The target is a PIN domain-containing protein from Methanobrevibacter.

Target sequence: MIFLDTSYIIGLIIKNDRYCNISNDIKSNLKNEAKITNITVLIEVLNSLNKYNFHGDVGELVKYLLSCNIFHFLTFDDYQIAINLFKYYDGGINFSDCTILESMQKHGITRIASFDSDFDKIRGIQRIGGV

Starting nanobody, numbered sequentially along the chain: QVQLQESGGGLVQAGGSLRLSCTASGRTFSIRAMGWFRQAPGKDREFVAAILWLFGVPDNAGSVKGRFTISRDNAKNTVYLQMNSLKPEDTAVYYCAALVYGSSYRPDEFDYWGQGTQVTVSS

The predicted pose of the binder on its target:
């Protein structure tokens, strides 16, 4: 199972994004793999549409993300663990990424589709993101 | 379905050190975190430290911060508590605990418990 990060999703849906080709290559390689994402990624993707010329159906995009094998709605207790991660990394990992780490650890996920190299700082994560 | 075995407790002089170990067996793939709690006579069980199993990120109670270090060896399914600069108030039974279904480091969220190991710090 692999976690789908915001940057990967943007590369799939924005045709002139610099990661479009890489995201589509990753998508082909993940065809039979179970997928997880979380509410943080949905929020970030939707907020990013204001910056891009997204011409697709927003409803279908939301349906796609909500149809992952796991969609994690973080609880109060999940956010407490994410806050501990944020303090531990002491500004090295932003809080949105700390919520992603909580979703990954809660579900036993070690692989992430992302172009954010900050995940390379995390012991036990394999980032699938090109370079 | 998860069994926990502590070791390394004992008697030590104030200012000394001990290293506790806890080995997990059974369905260990489901463990999300492992931690240590302690209980002094007549007191409630209190959080000492825990470590996220996948990422190895520790969390320590304020009372032991800077003196105790939690670590793990995933290959051995073992968590360690290195206790330095021990004080008489650290005297307690130390319990290993595993978080499988719970979402926080509260005692009632930990699903599996060891039998405990006594730590006694003499002045």
């Amino acid at each position: 199972m692999i976690f789908l990060d915001t940057s990967y999703i943007i590369g799939l849906i924005i045709k002139n994004d610099r990661y479009c080709n890489i995201s589509n290559d990753i998508k082909s390689n993940l065809k039979n793999e179970a997928k997880i994402t979380n509410i943080t990624v949905l929020i970030e993707v939707l907020n990013s549409l204001n910056k891009y010329n997204f011409h697709g159906d927003v409803g279908e995009l939301v349906k796609y993300l909500l149809s992952c094998n796991i969609f994690h709605f973080l609880t109060f207790d999940d956010y407490q663990i994410a806050i501990n991660l944020f303090k531990y990394y002491d500004g090295g990992i932003n809080f949105s990424d700390c919520t992603i780490l909580e979703s990954m650890q809660k579900h036993g996920i070690t692989r992430i589709a992302s172009f954010d190299s900050d995940f390379d700082k995390i012991r036990g994560i394999q980032r699938i993101g090109g370079v | 379905q998860v069994q926990l075995q502590e070791s390394g407790g004992g008697l030590v002089q104030a200012g000394g050190s001990l290293r506790l170990s806890c080995t997990a067996s059974g369905r260990t793939f489901s463990i999300r975190a492992m931690g240590w709690f302690r209980q002094a006579p007549g007191k409630d069980r209190e959080f000492v430290a825990a470590i996220l199993w996948l990422f190895g990120v520790p969390d320590n109670a304020g009372s032991v911060k800077g003196r105790f270090t939690i670590s793990r060896d995933n290959a051995k399914n073992t968590v360690y508590l290195q206790m330095n600069s021990l004080k008489p108030e650290d005297t307690a039974v130390y319990y290993c605990a595993a978080l499988v279904y719970g979402s926080s480091y509260r005692p009632d969220e930990f699903d599996y418990w060891g039998q405990g190991t006594q730590v006694t710090v003499s002045s």

Nothing here has been measured in the laboratory: all structures and effects on binding are computed predictions.

## Design 1: CDR2 and CDR3 together

P58V/D59N/S104Y ranks worse than the starting nanobody, which remains the parent, the best design so far. In CDR2 the mutations remove a rigid proline and a negative charge, and in CDR3 they add an aromatic ring. Neither nanobody is placed reliably on the target, so contacts cannot explain the difference.

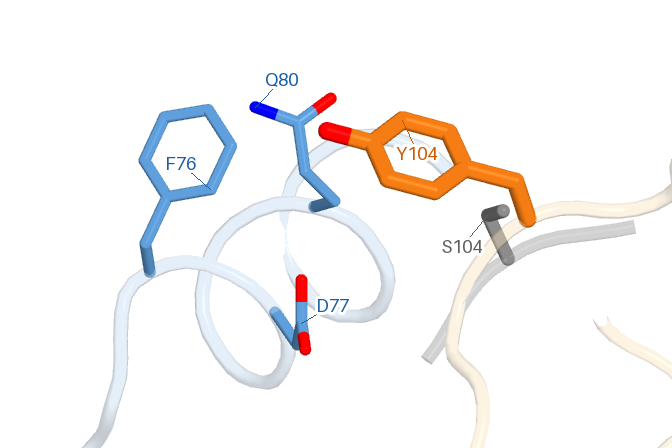
S104Y near target F76, D77 and Q80, with the parent overlaid on the new pose, the old side chain in gray, the new in orange and target residues in blue. In every panel, a dashed line is a polar contact in that particular model; a bond that most other predictions lack is treated as absent in the text.

## Design 2: Two tyrosines and a threonine

L54Y/F55Y/S103T is predicted to be deleterious. Two hydrophobic CDR2 residues become larger and more polar, while a CDR3 serine gains a methyl group. The binding geometry stays uncertain, and none of these mutations is kept.

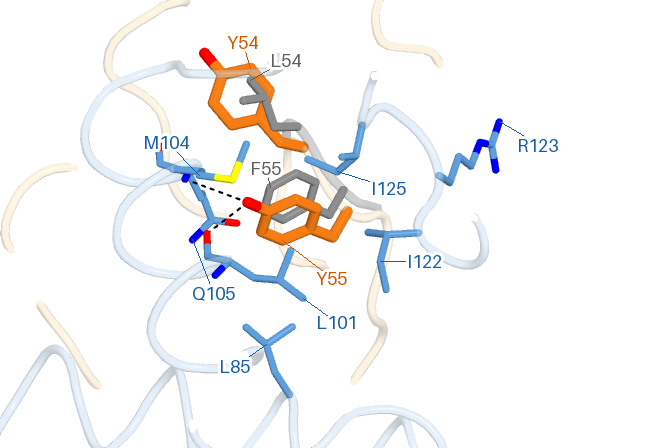
L54Y and F55Y with target residues including L85, L101, M104, Q105 and I122.

## Design 3: Side-chain size in CDR2

The calculation disfavors L54S/V57L. The binder trades one leucine for a small polar residue and lengthens a nearby valine, but there is still no dependable complex in which to interpret either change.

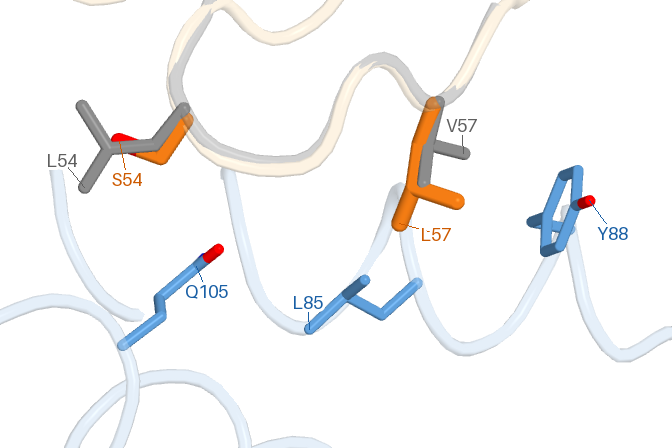
L54S/V57L near target L85, Y88 and Q105, with the parent overlaid on the new pose.

## Design 4: The CDR3 serines

S103R/S104T also ranks worse than the parent. A long, positively charged side chain and a branched one replace two serines, without settling how the nanobody docks.

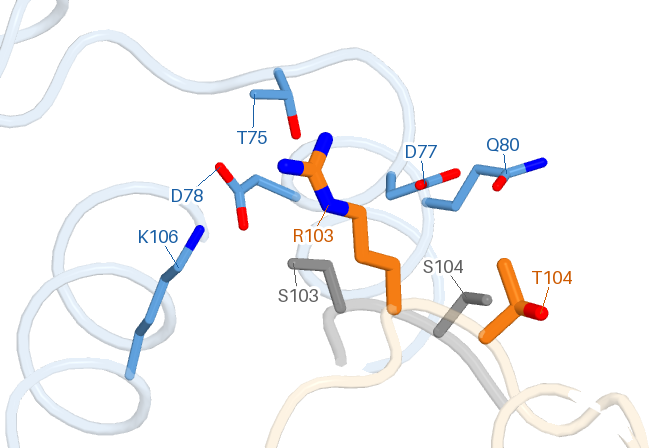
S103R/S104T with target T75, D77, D78, Q80 and K106.

## Design 5: Moving bulk along CDR2

L52T/F55V/V57W is predicted to be harmful. Binder positions 52 and 55 shrink while 57 receives a large ring. With the orientation unresolved, the loss cannot be traced to any contact.

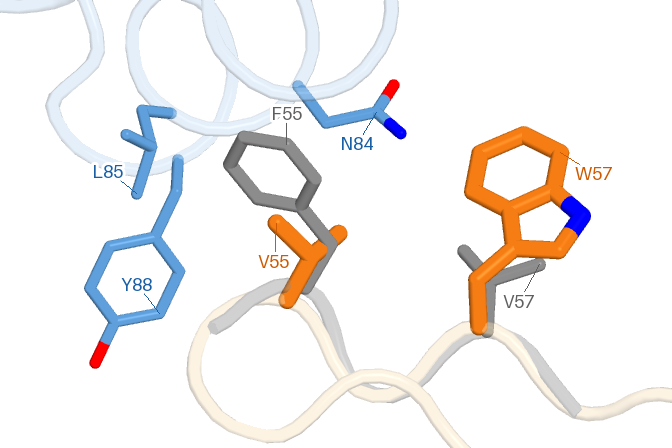
F55V and V57W near target N84, L85 and Y88, with the parent overlaid on the new pose.

## Design 6: CDR1 and CDR2 together

R32S/L52V/V57L is disfavored, so the starting sequence is still the parent. This design removes a CDR1 charge and makes two conservative CDR2 swaps. Again, no trustworthy placement is available to explain the result.

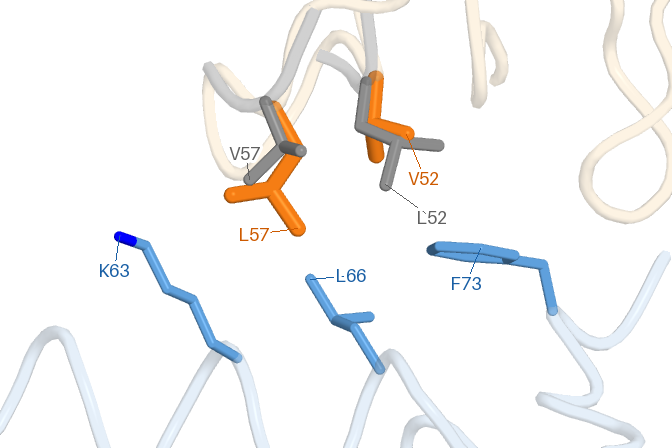
L52V and V57L near target K63, L66 and F73, with the parent overlaid on the new pose.

## Design 7: Aromatic substitutions

L52Y/D59F/Y105F is predicted to be beneficial and becomes the parent. For the first time, the nanobody has a well-defined position on the target. Binder Y52 rests against target I81 and Q105, and binder F59 against target N84 and L85, all helical residues. Binder F105 makes no consistent contact in this model.

A plausible reading is that the two CDR2 rings cover the hydrophobic I81 and L85 better than a leucine and a charged aspartate can. Because all three mutations arrive together, none can take the credit alone.

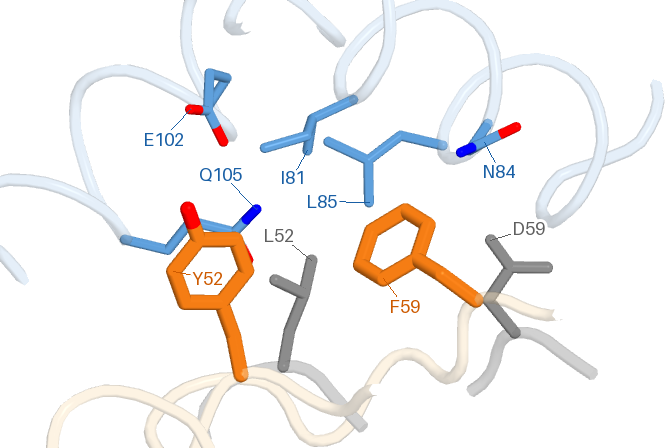
L52Y and D59F with target I81, N84, L85, E102 and Q105.

## Design 8: One mutation in each loop

R32L/Y52I/S104T ranks far worse than the new parent. In the parent, binder R32 lies against target K106 and hydrogen-bonds to its backbone, Y52 covers target I81 and Q105, and S104 touches target D77. After mutation the defined binding mode is gone. Leucine's side chain cannot form that hydrogen bond, and isoleucine lacks tyrosine's broad face, so either loss may contribute.

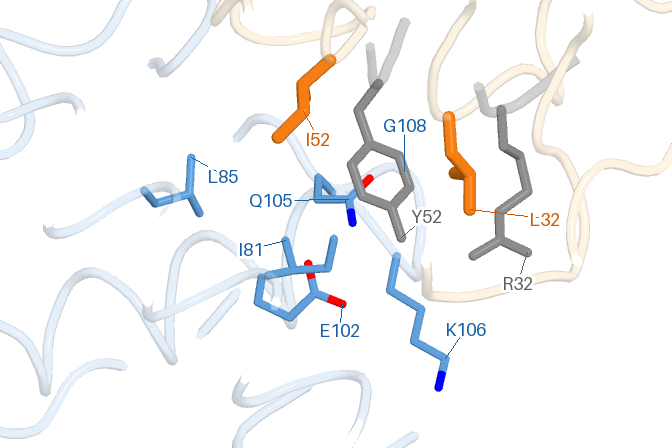
R32L and Y52I with target residues including I81, Q105, K106 and G108.

## Design 9: Beta-branched side chains

The calculation disfavors L54I/S103V. The parent's L54 sits against target G108 and T110, while its S103 only grazes target D78 and K106. The mutant no longer docks convincingly. Branching close to the backbone may fit poorly at one or both positions.

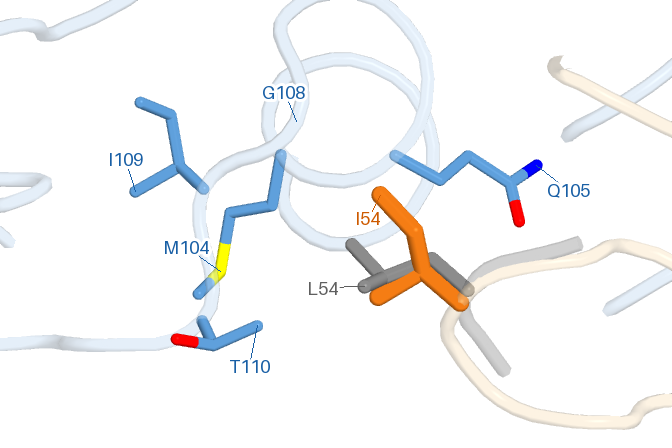
L54I with target M104, Q105, G108, I109 and T110.

## Design 10: Tryptophan and aspartate

Y52W/S103D is predicted to be roughly neutral, and the parent is retained. Binder W52 keeps the contacts with target I81 and Q105, reaches K106 and hydrogen-bonds to E102. Binder D103 also meets target K106 and forms a backbone hydrogen bond with it, while binder R32 loses its packing there. The gains and the loss may cancel: extra contacts need not improve a design.

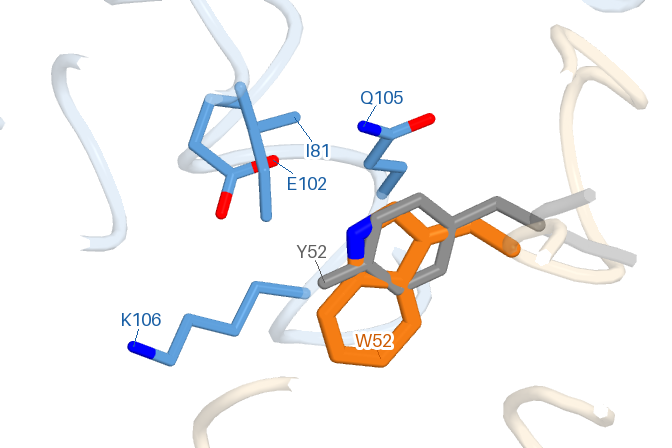
Y52W with target I81, E102, Q105 and K106.

## Design 11: The end of CDR3

F110Y/D111A is strongly favored by the calculation and is carried forward. Neither position contacts the target consistently, before or after, but other contacts shift. Binder R32 moves its packing from target K106 to H107 and G108, binder F55 gains target L101, and binder S104 leaves target D77.

The pair may act indirectly, by altering how CDR3 folds against the nanobody. The contacts alone explain neither the size of the gain nor which mutation matters.

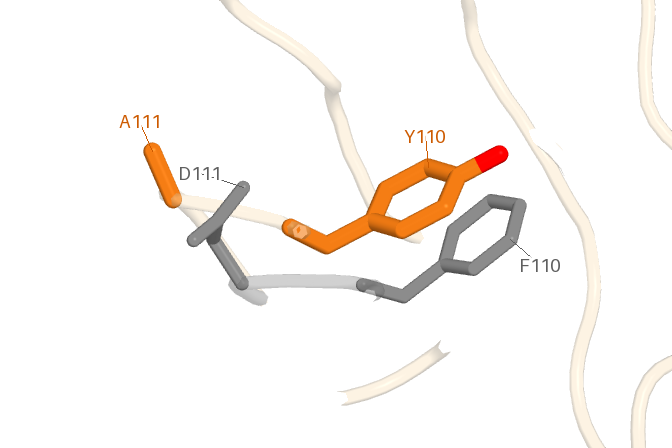
F110Y/D111A, with no target residue close enough to be drawn.

## Design 12: The CDR3 rings

Y101S/F105M is predicted to be strongly deleterious. The parent's Y101 lies against target K106 and H107 and hydrogen-bonds to H107, whereas serine holds no lasting contact. Binder F105, which in this parent touches target D77, Q80 and I81, loses I81 on becoming methionine.

CDR2 suffers too: binder Y52, L54 and F55 lose target I81, G108 and M104, respectively. This suggests that one or both CDR3 rings help seat the whole interface.

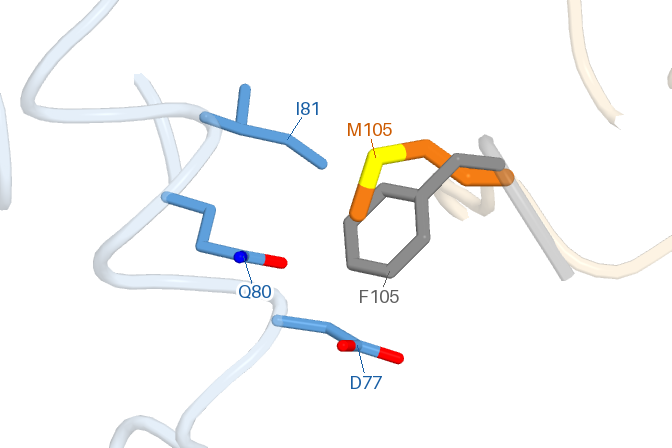
F105M with target D77, Q80 and I81.

## Design 13: Leucine, tyrosine and arginine

W53L/F59Y/P107R ranks better and becomes the parent. Binder positions 53 and 107 have no persistent target partner in either version. Y59 keeps the contact F59 has with target N84 but gives up I81, and binder L54 gains target Q105. A tyrosine may suit the polar N84, but no hydrogen bond between them is modelled, and these small shifts leave the improvement largely unexplained.

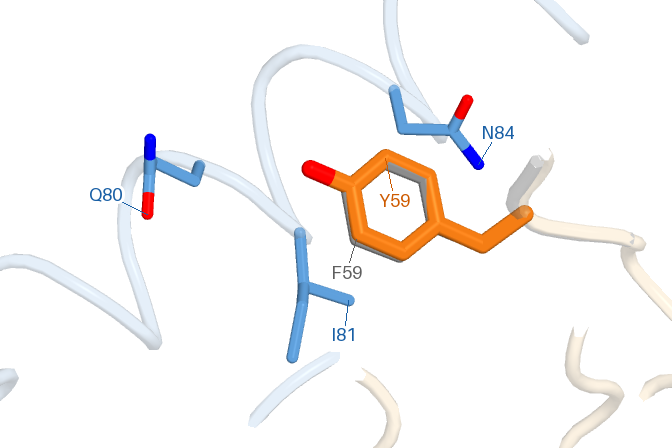
F59Y with target Q80, I81 and N84.

## Design 14: Isoleucine, glycine and aspartate

The calculation strongly disfavors V57I/Y101G/S103D. In the parent, V57 nestles among target L85, Y88 and Y89, Y101 engages target K106 and H107, and S103 hydrogen-bonds to target D77. The mutant has no reliable placement.

Glycine removes the ring at 101, and isoleucine may crowd the site of V57. D103 could be repelled by target D77, although the same mutation is tolerated alongside Y52W in design 10, on an earlier parent.

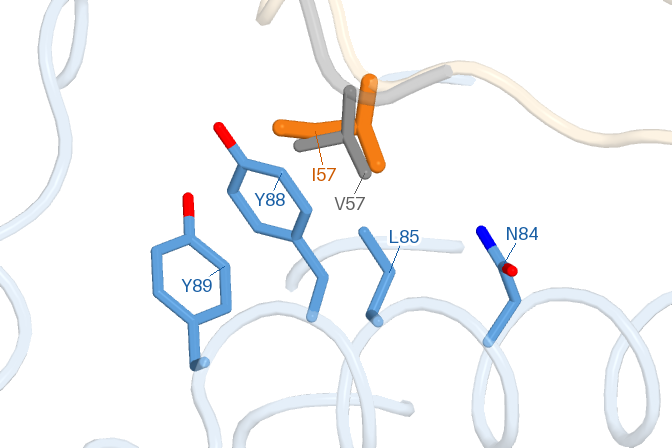
V57I with target N84, L85, Y88 and Y89.

## Design 15: Serine, leucine and valine

L54S/P58L/Y101V is predicted to be very harmful. The parent's L54 touches target Q105, G108 and T110, while its P58 leans on target Y88 and makes a backbone hydrogen bond to N84. Replacing both along with Y101 disturbs three contact points at once, which may be why a clear binding mode is lost.

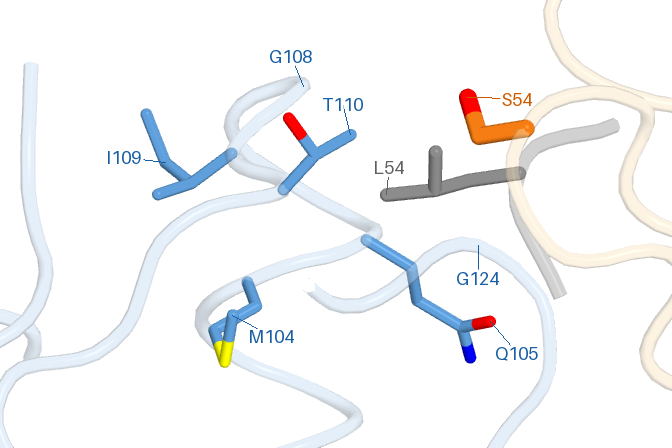
L54S with target residues including M104, Q105, G108 and T110.

## What the predictions favor

Design 13 is the best overall and ranks far better than the start. It accumulates L52Y/W53L/D59Y/Y105F/P107R/F110Y/D111A from designs 7, 11 and 13, and its interface is predicted with confidence.

Final sequence: QVQLQESGGGLVQAGGSLRLSCTASGRTFSIRAMGWFRQAPGKDREFVAAIYLLFGVPYNAGSVKGRFTISRDNAKNTVYLQMNSLKPEDTAVYYCAALVYGSSFRRDEYAYWGQGTQVTVSS

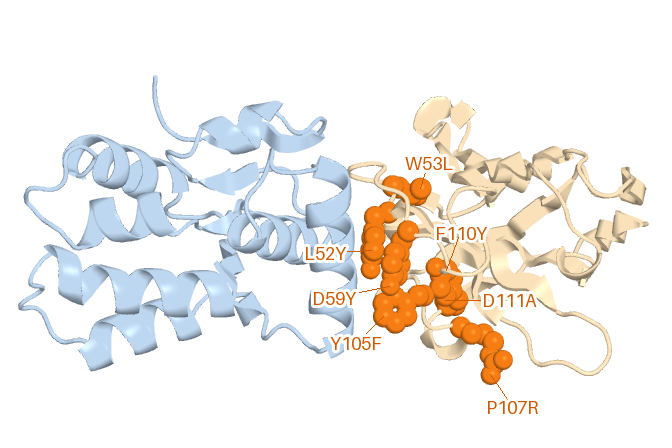
The final complex, with the target in pale blue, the binder in pale orange and side chains that differ from the start as orange spheres.

The predictions favor a hydrophobic, aromatic CDR2 spread across the target's helices. Binder position 52 suits a large ring over target I81 and Q105, either tyrosine or, in the one pairing tried, tryptophan. F55 fills a largely nonpolar patch formed by target L101, M104, Q105, I122 and I125. V57 and P58 supply compact packing around target Y88, L54 reaches the target loop at G108 and T110, and a ring at 59 lies against target N84.

Elsewhere, the favored binder has R32 against target H107 and G108, Y101 both packing and hydrogen-bonding at target H107, and F105 over target Q80 and I81. Target D77 takes a hydrogen bond from binder S103 and a salt bridge from R106. Binder E109 puts a like charge near D77, a possible liability that remains untested. Away from the interface, the preferred combination includes L53, R107 and especially the Y110/A111 pair.

The predictions argue against shrinking binder positions 52 or 101 and against replacing L54, V57 or R32. Every design that does so ranks worse, though always with other mutations present, so these cautions are inferences from combinations.